# Engineering a Nanobody Against THEM4

The starting design was a 118-residue nanobody modelled against a face of acyl-coenzyme A thioesterase THEM4 made of β-strands and their connecting loops.

Target sequence: MGFMDYEDDQMCFVCGKQNADGLHLHFEMIGDDRIRTEFTPPKRFQGWKDILHGGIIATILDEVMVNGAYLRNIHAVTTKLEMRLRRPAAIGARLIFYGQIIKQDTRTVTTKAWAEQEDGTIVAEATGLLMKV

Starting nanobody: EVQLQESGGGLVQAGGSLRLSCAASGSIAKYGLVGWYRQAPGKQREVVAVINSGGNTLYVDSVKGRFTISRDNAKNTVYLQMNSLKPEDTAVYYCNVKRLDDGIYQEWGKGTLVTVSS

The two are predicted to dock like this:
């Protein structure tokens, strides 16, 4: 019996199939080094009028980084997330999120992620440090 | 920074084929994600296809089975083979390359017009 157990019960806010209030995002791998998902923000996720809340962007960026590792059978938790919001993201406008594993060590995974508008304009980017469990 | 130049656009009848090329002024090997985008008249630019450095591809649903993206790092060129073209494919097509350094960097081509007549 370990002193900390990390279990997937399918209730993840971003991708969990059993979370009725979740985003239910679908993730696709592009080969073995990239992950992609799409999200069209509904009005209820706004911060300022008709602008997607930056915290929702951060949540999805974190998930693409963690899920990218998980899909490669790397079980890890985020210990550092650094995000840069470049531009506001509009409610109702489709966003595309990408994640990339940069490197792995014995204990850690370094990842990057970013979000694009449909036209390819980058609205946010992040770097994550994940600890293997 | 590389400069990108698209070619191969033109007028084609529905059902026809075109092959687009995107020539880079320098090495594209360091660009881990490369893609084609398009902008139809009066519409927002949208992604069409992407290819990573390992050759794995992803397409939007509207072009799956009809379009094929490829890259040739030795020739510093990206291609888009477009088959079974439809009037809805009419757009200016842009080449895009992305690399990851201390941030996310990208470069765009100038675009090439594809017109599909009914």
């Amino acid at each position: 019996m370990g002193f900390m157990d990390y279990e997937d019960d399918q209730m993840c806010f971003v991708c969990g199939k059993q979370n009725a209030d979740g985003l239910h995002l679908h993730f696709e791998m592009i080969g073995d080094d990239r992950i992609r998902t799409e999200f069209t923000p509904p009005k209820r996720f706004q911060g300022w009028k008709d602008i997607l809340h930056g915290g929702i962007i951060a949540t999805i960026l974190d998930e693409v980084m963690v899920n990218g590792a998980y899909l490669r059978n790397i079980h890890a938790v985020t210990t550092k997330l650094e995000m840069r919001l470049r531009r506001p993201a509009a409610i109702g406008a489709r966003l595309i999120f990408y994640g990339q594993i940069i490197k792995q060590d014995t204990r850690t995974v370094t990842t990057k992620a970013w979000a694009e508008q449909e036209d390819g304009t980058i609205v946010a980017e992040a770097t994550g440090l994940l600890m293997k469990v | 920074e590389v400069q990108l130049q698209e070619s191969g656009g033109g007028l084609v009848q529905a059902g026809g084929s075109l092959r687009l090329s995107c020539a880079a002024s320098g090495s594209i090997a360091k660009y881990g994600l490369v893609g084609w985008y398009r902008q139809a008249p009066g519409k927002q630019r949208e992604v069409v296809a992407v290819i990573n450095s390992g050759g794995n591809t992803l397409y939007v649903d509207s072009v799956k089975g009809r379009f094929t993206i490829s890259r040739d790092n030795a020739k510093n060129t990206v291609y888009l083979q477009m088959n079974s073209l439809k009037p809805e494919d009419t757009a200016v097509y842009y080449c895009n390359v992305k690399r990851l350094d201390d941030g996310i960097y990208q470069e765009w081509g100038k675009g090439t017009l594809v017109t599909v007549s009914s």

Residues are numbered sequentially along each chain, not by an antibody scheme. All structures and binding effects described here came from computation rather than measurement.

The binder's CDR1 lay against target R34, Y98 and W114, while CDR2 covered the region around target I30. CDR3 gathered around target W114 and made backbone hydrogen bonds to target R86, K112 and E125. Binder framework residues Y37, R45, E46 and W108 met the target stretch from E116 to G120. Each round edited the best design so far, called the parent, and was judged against it.

## Round 1: G32W+L33M

In CDR1, binder G32 hydrogen-bonded through its backbone to target R34, and L33 rested against target R34, Y98 and W114. With G32W+L33M in place, the target was predicted to be engaged less well than by the parent.

W32 touched target R34 and W114 but lacked the hydrogen bond, and M33 reached only R34. Binder K98 also lost contact with target W114, as did binder E46 with target E118. The bulky indole may have disturbed the surrounding fit, although either edit could have been responsible. Neither was kept.

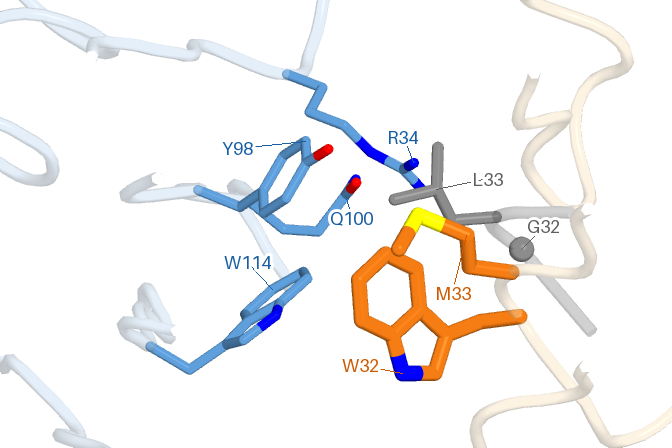
G32W+L33M beside target R34, Y98, Q100 and W114, with old side chains in gray, new ones in orange and target residues in blue. Dashes in these pictures mark polar contacts in a single prediction; a bond that most other predictions lack is treated as absent in the text.

## Round 2: N56M+I104V

Binder N56 in CDR2 touched target I30 and G31. In CDR3, I104 lay against target W114, I122 and E125, with backbone hydrogen bonds to target R86 and E125. After N56M+I104V, affinity was expected to fall sharply.

The variant could not be placed reliably and was discarded. Valine is one carbon smaller than isoleucine and may have covered the hydrophobic patch less fully, but its effect could not be separated from that of N56M.

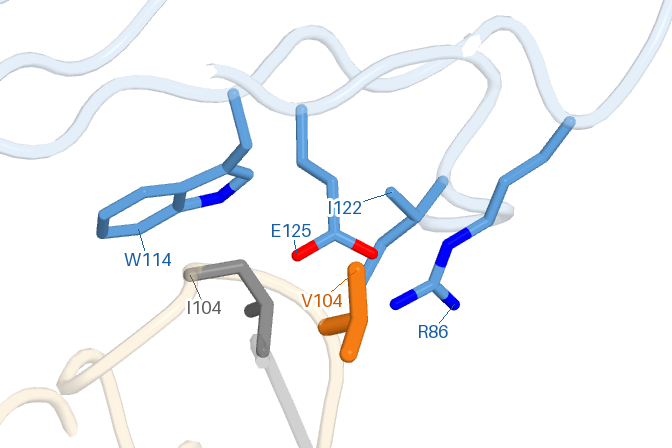
I104V superimposed on the parent's pose, with target R86, W114, I122 and E125.

## Round 3: D101R

Binder D101 in CDR3 made a backbone hydrogen bond to target K112. Put simply, D101R made the modelled binder stick far less tightly.

No dependable pose emerged, and the parent stood. Replacing a negative charge with a positive one near a lysine could have been unfavorable, though a backbone contact alone did not explain so large a loss.

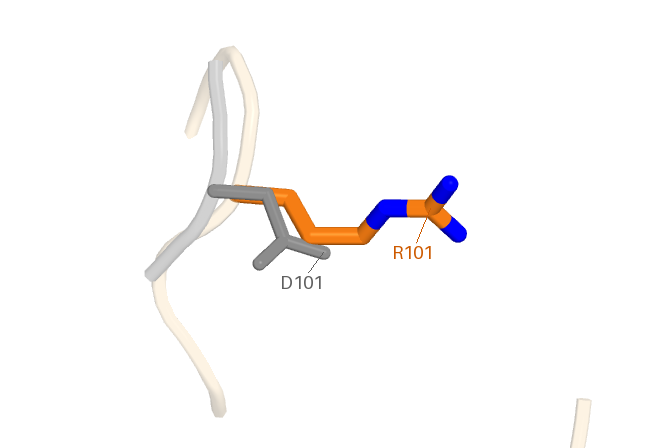
D101R, with no target residue near enough to be drawn.

## Round 4: N56S+D101T

Binder N56 lay against target I30 and G31, while the backbone of binder D101 bonded to target K112. The binder bearing N56S+D101T underperformed the parent in predicted binding.

S56 retained contact with target I30 but not G31, and T101 preserved the backbone bond. These modest changes left the cause uncertain; the aspartate may have contributed through its charge or by shaping the loop. The pair was dropped.

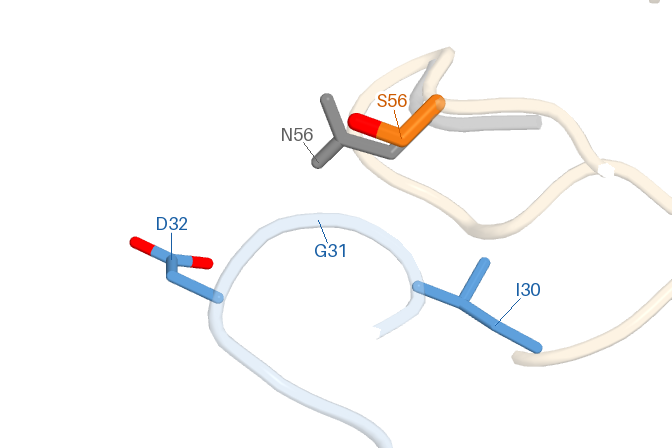
N56S beside target I30, G31 and D32.

## Round 5: G32K

Binder G32, whose backbone bonded to target R34, was changed to lysine. The complex between the target and the G32K variant was computed to be much weaker than the parent's.

Its geometry was uncertain, and glycine was retained. Lysine might have been repelled by target R34. Since tryptophan had also appeared here in a weaker design, another possibility was that the loop needed glycine's small size or backbone freedom.

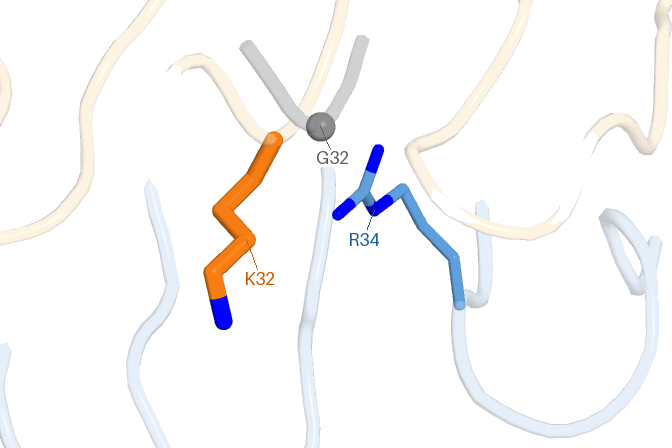
G32K beside target R34.

## Round 6: N56R+D101G

These edits replaced binder N56, next to target I30 and G31, and binder D101, the backbone partner of target K112. When N56R+D101G was applied, predicted binding went down steeply.

There was no trustworthy pose to inspect, and both edits were rejected. Glycine may have loosened CDR3, or arginine may have fitted poorly in CDR2. Every replacement of D101 had accompanied a loss, suggesting a role for its side chain.

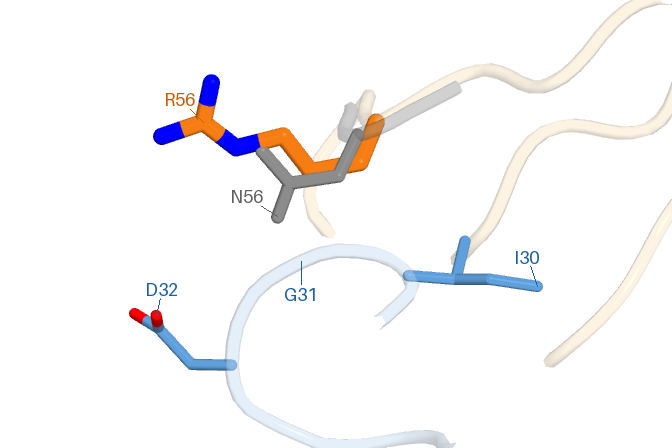
N56R beside target I30, G31 and D32.

## Round 7: L33I+K98H

Binder L33 contacted target R34, Y98 and W114. Binder K98 in CDR3 lay along target W114 and formed a salt bridge with target E116. With L33I+K98H in place, the modelled target was engaged far less well than by the parent.

The variant had no convincing placement and was set aside. A β-branched isoleucine and a rigid imidazole may have fitted awkwardly around target W114, but neither edit was tested alone.

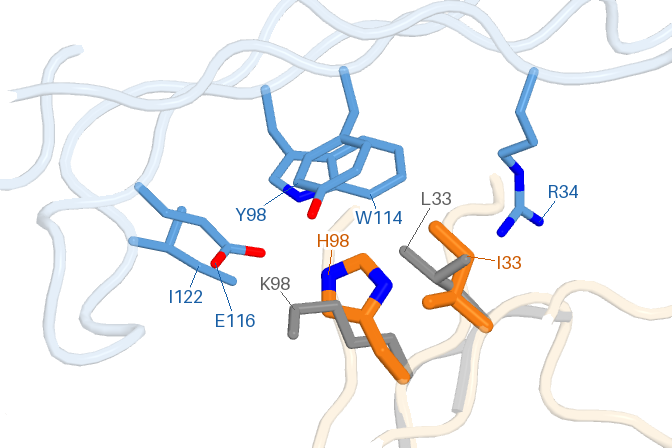
L33I+K98H overlaid on the parent's pose, with target R34, Y98, W114, E116 and I122.

## Round 8: D102P

Binder D102 in CDR3 only grazed target K112. Following D102P, affinity was expected to decrease greatly.

No reliable complex was obtained, and the edit was dropped. So faint a contact hardly explained the loss. Proline restricts the backbone and removes its amide hydrogen, so it may have distorted the loop; losing the negative charge could also have mattered.

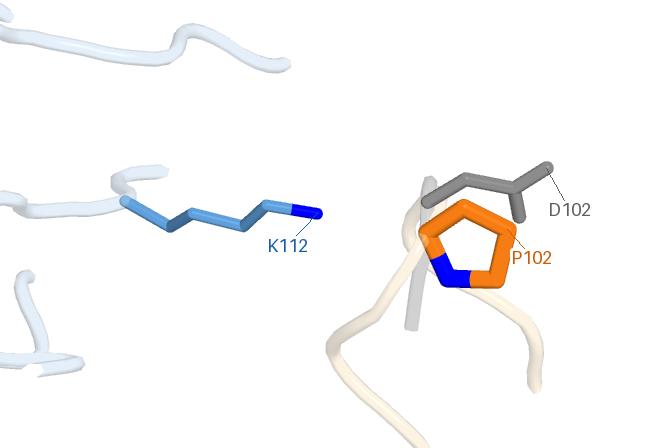
D102P beside target K112.

## Round 9: L58W+L100F

Binder L58 in CDR2 rested on target E28, I30 and R36, and binder L100 in CDR3 on target Q100, K112 and W114. In short, L58W+L100F was predicted to make the binder stick more tightly.

W58 stayed against target I30 and R36 and hydrogen-bonded to E28. F100 gave up target Q100, but contacted K112, A113, W114, E125 and T127 and made a backbone hydrogen bond to K112. Broad aromatic rings probably covered these strands better than leucines, with tryptophan also offering a hydrogen-bond donor. The gain belonged to the pair, and this variant became the parent.

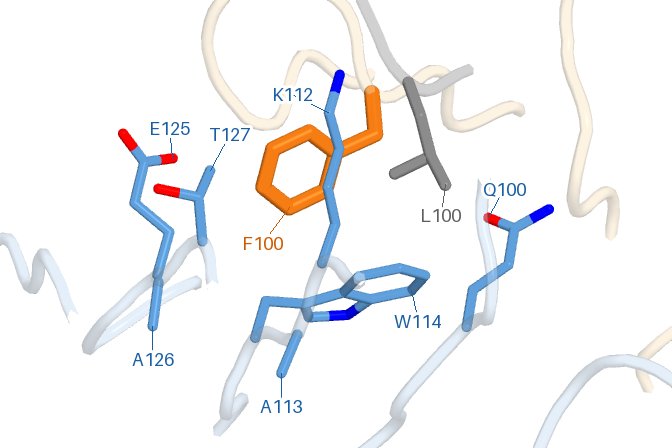
L100F among target Q100, K112, A113, W114, E125, A126 and T127.

## Round 10: L33G+K98L

Binder L33 still touched target R34, Y98 and W114, and binder K98 still lay on target W114 and paired with E116. The binder bearing L33G+K98L was computed to perform about like the parent.

G33 scarcely reached target R34, while L98 kept the W114 contact without the salt bridge. The pose shifted: binder G32 and Y37 lost their hydrogen bonds, and Y37 left target D119. Binder Q44, V50 and W58 gained contacts with target R94, I30 and G31, respectively, perhaps offsetting the losses. The parent was retained.

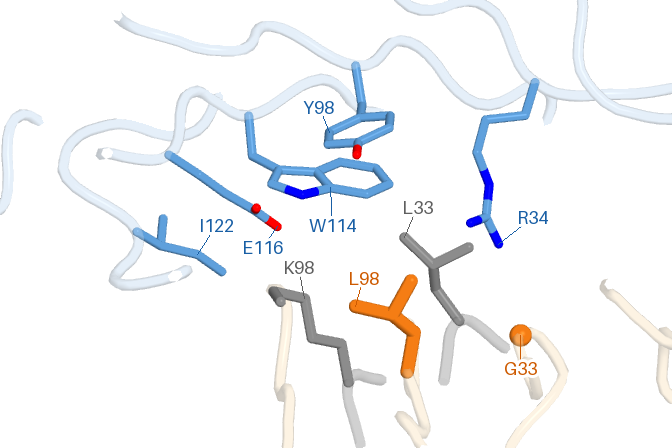
L33G+K98L with target R34, Y98, W114, E116 and I122.

## Round 11: F100R+G103P

Binder F100 spread across the strands around target W114, while G103 in CDR3 just brushed target E125. The complex with the F100R+G103P variant was predicted to hold together far less tightly than the parent's.

Its pose could not be established, and it was discarded. Arginine would have traded aromatic packing for a positive charge beside target K112, and proline could have strained the loop. Either might have accounted for the loss.

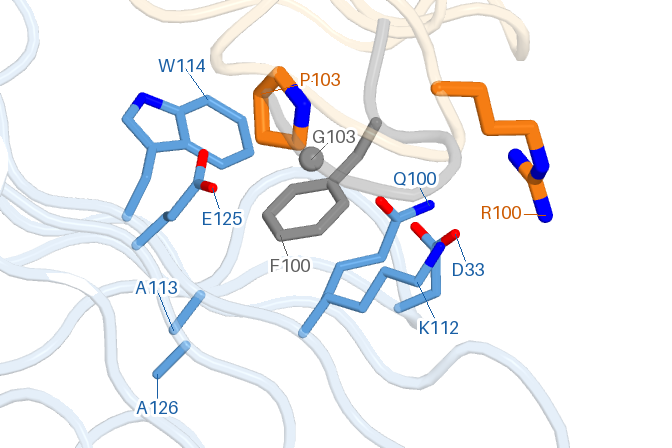
F100R+G103P placed on the parent's pose, with target D33, Q100, K112, A113, W114, E125 and A126.

## Round 12: T57A

Binder T57 in CDR2 made only marginal contact with target I30. When T57A was applied, computed binding went up.

A57 was equally peripheral, but binder N52 gained packing against target I30. The smaller side chain may have let CDR2 settle differently, although the contacts gave no firm explanation. T57A was carried forward.

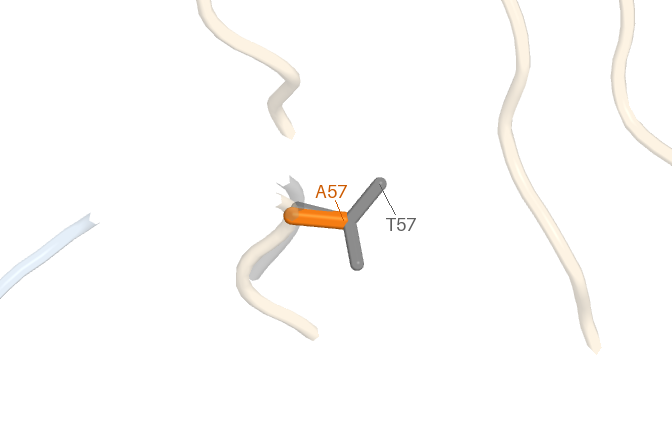
T57A, with no target residue close enough to appear.

## Round 13: N56G+G103R

Binder N56 rested against target I30 and G31, and binder G103 lightly touched target R86 and E125. With N56G+G103R in place, the target was predicted to be engaged better than by the parent.

R103 formed a salt bridge with target E125 and lay against R84, despite the nearby positive charges of target R84 and R86. G56 made only faint contacts, and binder N52 lost its packing on target I30. The salt bridge was a plausible source of the gain, though a more flexible CDR2 could also have helped. Both edits passed into the parent.

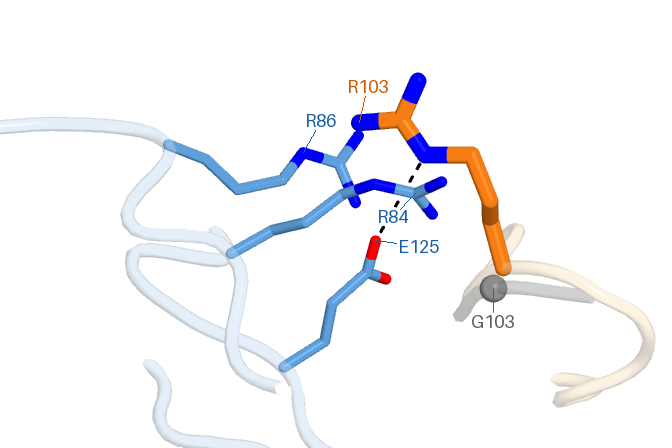
G103R beside target R84, R86 and E125.

## Round 14: R103Y

Binder R103 paired with target E125 while sitting close to target R84 and R86. On replacement by tyrosine, affinity was expected to decrease.

Y103 lay against target R84 and hydrogen-bonded to it, and binder F100 regained a contact with target A113 that the parent lacked. The salt bridge was gone, however, suggesting that it was worth more than these contacts and the relief of repulsion together. Arginine stayed.

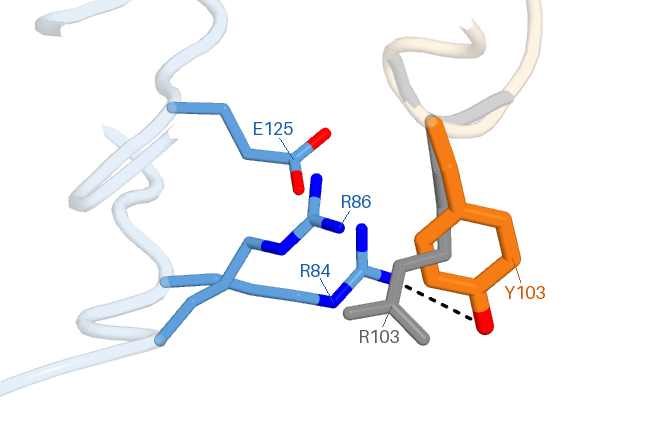
R103Y beside target R84, R86 and E125.

## Round 15: W58E+I104K

Binder W58 hydrogen-bonded to target E28 and covered I30 and R36. Binder I104 contacted target W114, I122 and E125, with a backbone bond to E125. Put simply, W58E+I104K made the modelled binder stick much less tightly.

No credible pose was found, and the pair was rejected. Both edits put charges where large nonpolar surfaces had met the target, and glutamate may also have been repelled by target E28.

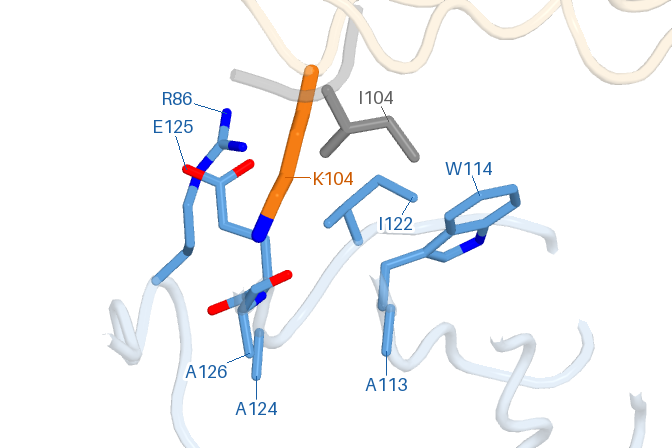
I104K superimposed on the parent's pose, with target R86, A113, W114, I122, A124, E125 and A126.

## The final design and what THEM4 favors

The best design came from round 13 and carried N56G+T57A+L58W+L100F+G103R. It was predicted to bind far better than the starting nanobody, with a confidently modelled interface.

Final nanobody: EVQLQESGGGLVQAGGSLRLSCAASGSIAKYGLVGWYRQAPGKQREVVAVINSGGGAWYVDSVKGRFTISRDNAKNTVYLQMNSLKPEDTAVYYCNVKRFDDRIYQEWGKGTLVTVSS

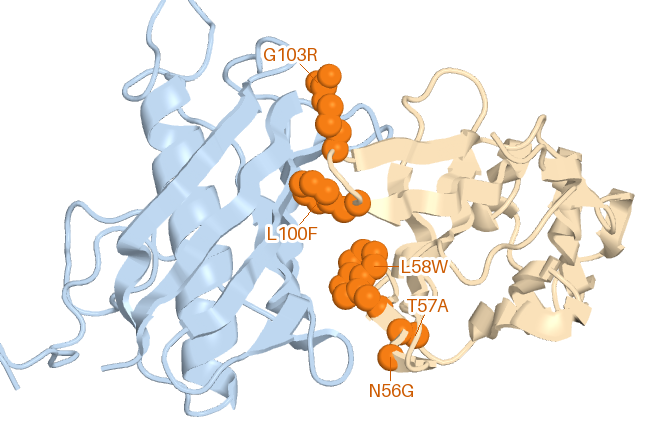
The final complex, with the target in pale blue, the binder in pale orange and side chains that differ from the start as orange spheres.

The predictions favored aromatic side chains at binder positions 58 and 100, tested together: tryptophan beside target E28, I30 and R36, and phenylalanine beside target K112 and W114. Binder L33, K98 and the hydrophobic I104 completed the packing around W114, although L33G+K98L was tolerated in a shifted pose. At binder position 103, an arginine able to pair with target E125 was preferred to tyrosine, and small residues suited positions 56 and 57.

The predictions also favored keeping binder G32 and D101, whose backbones bonded to target R34 and K112. Binder Y37, R45, Q106 and W108 held the target's E116 to I122 stretch, but were never varied. The clearest changes to avoid were positive side chains at binder positions 32 and 101 and proline at 102. Paired edits suggested, less certainly, avoiding proline at 103 and charged residues at the packing positions 58, 100 and 104.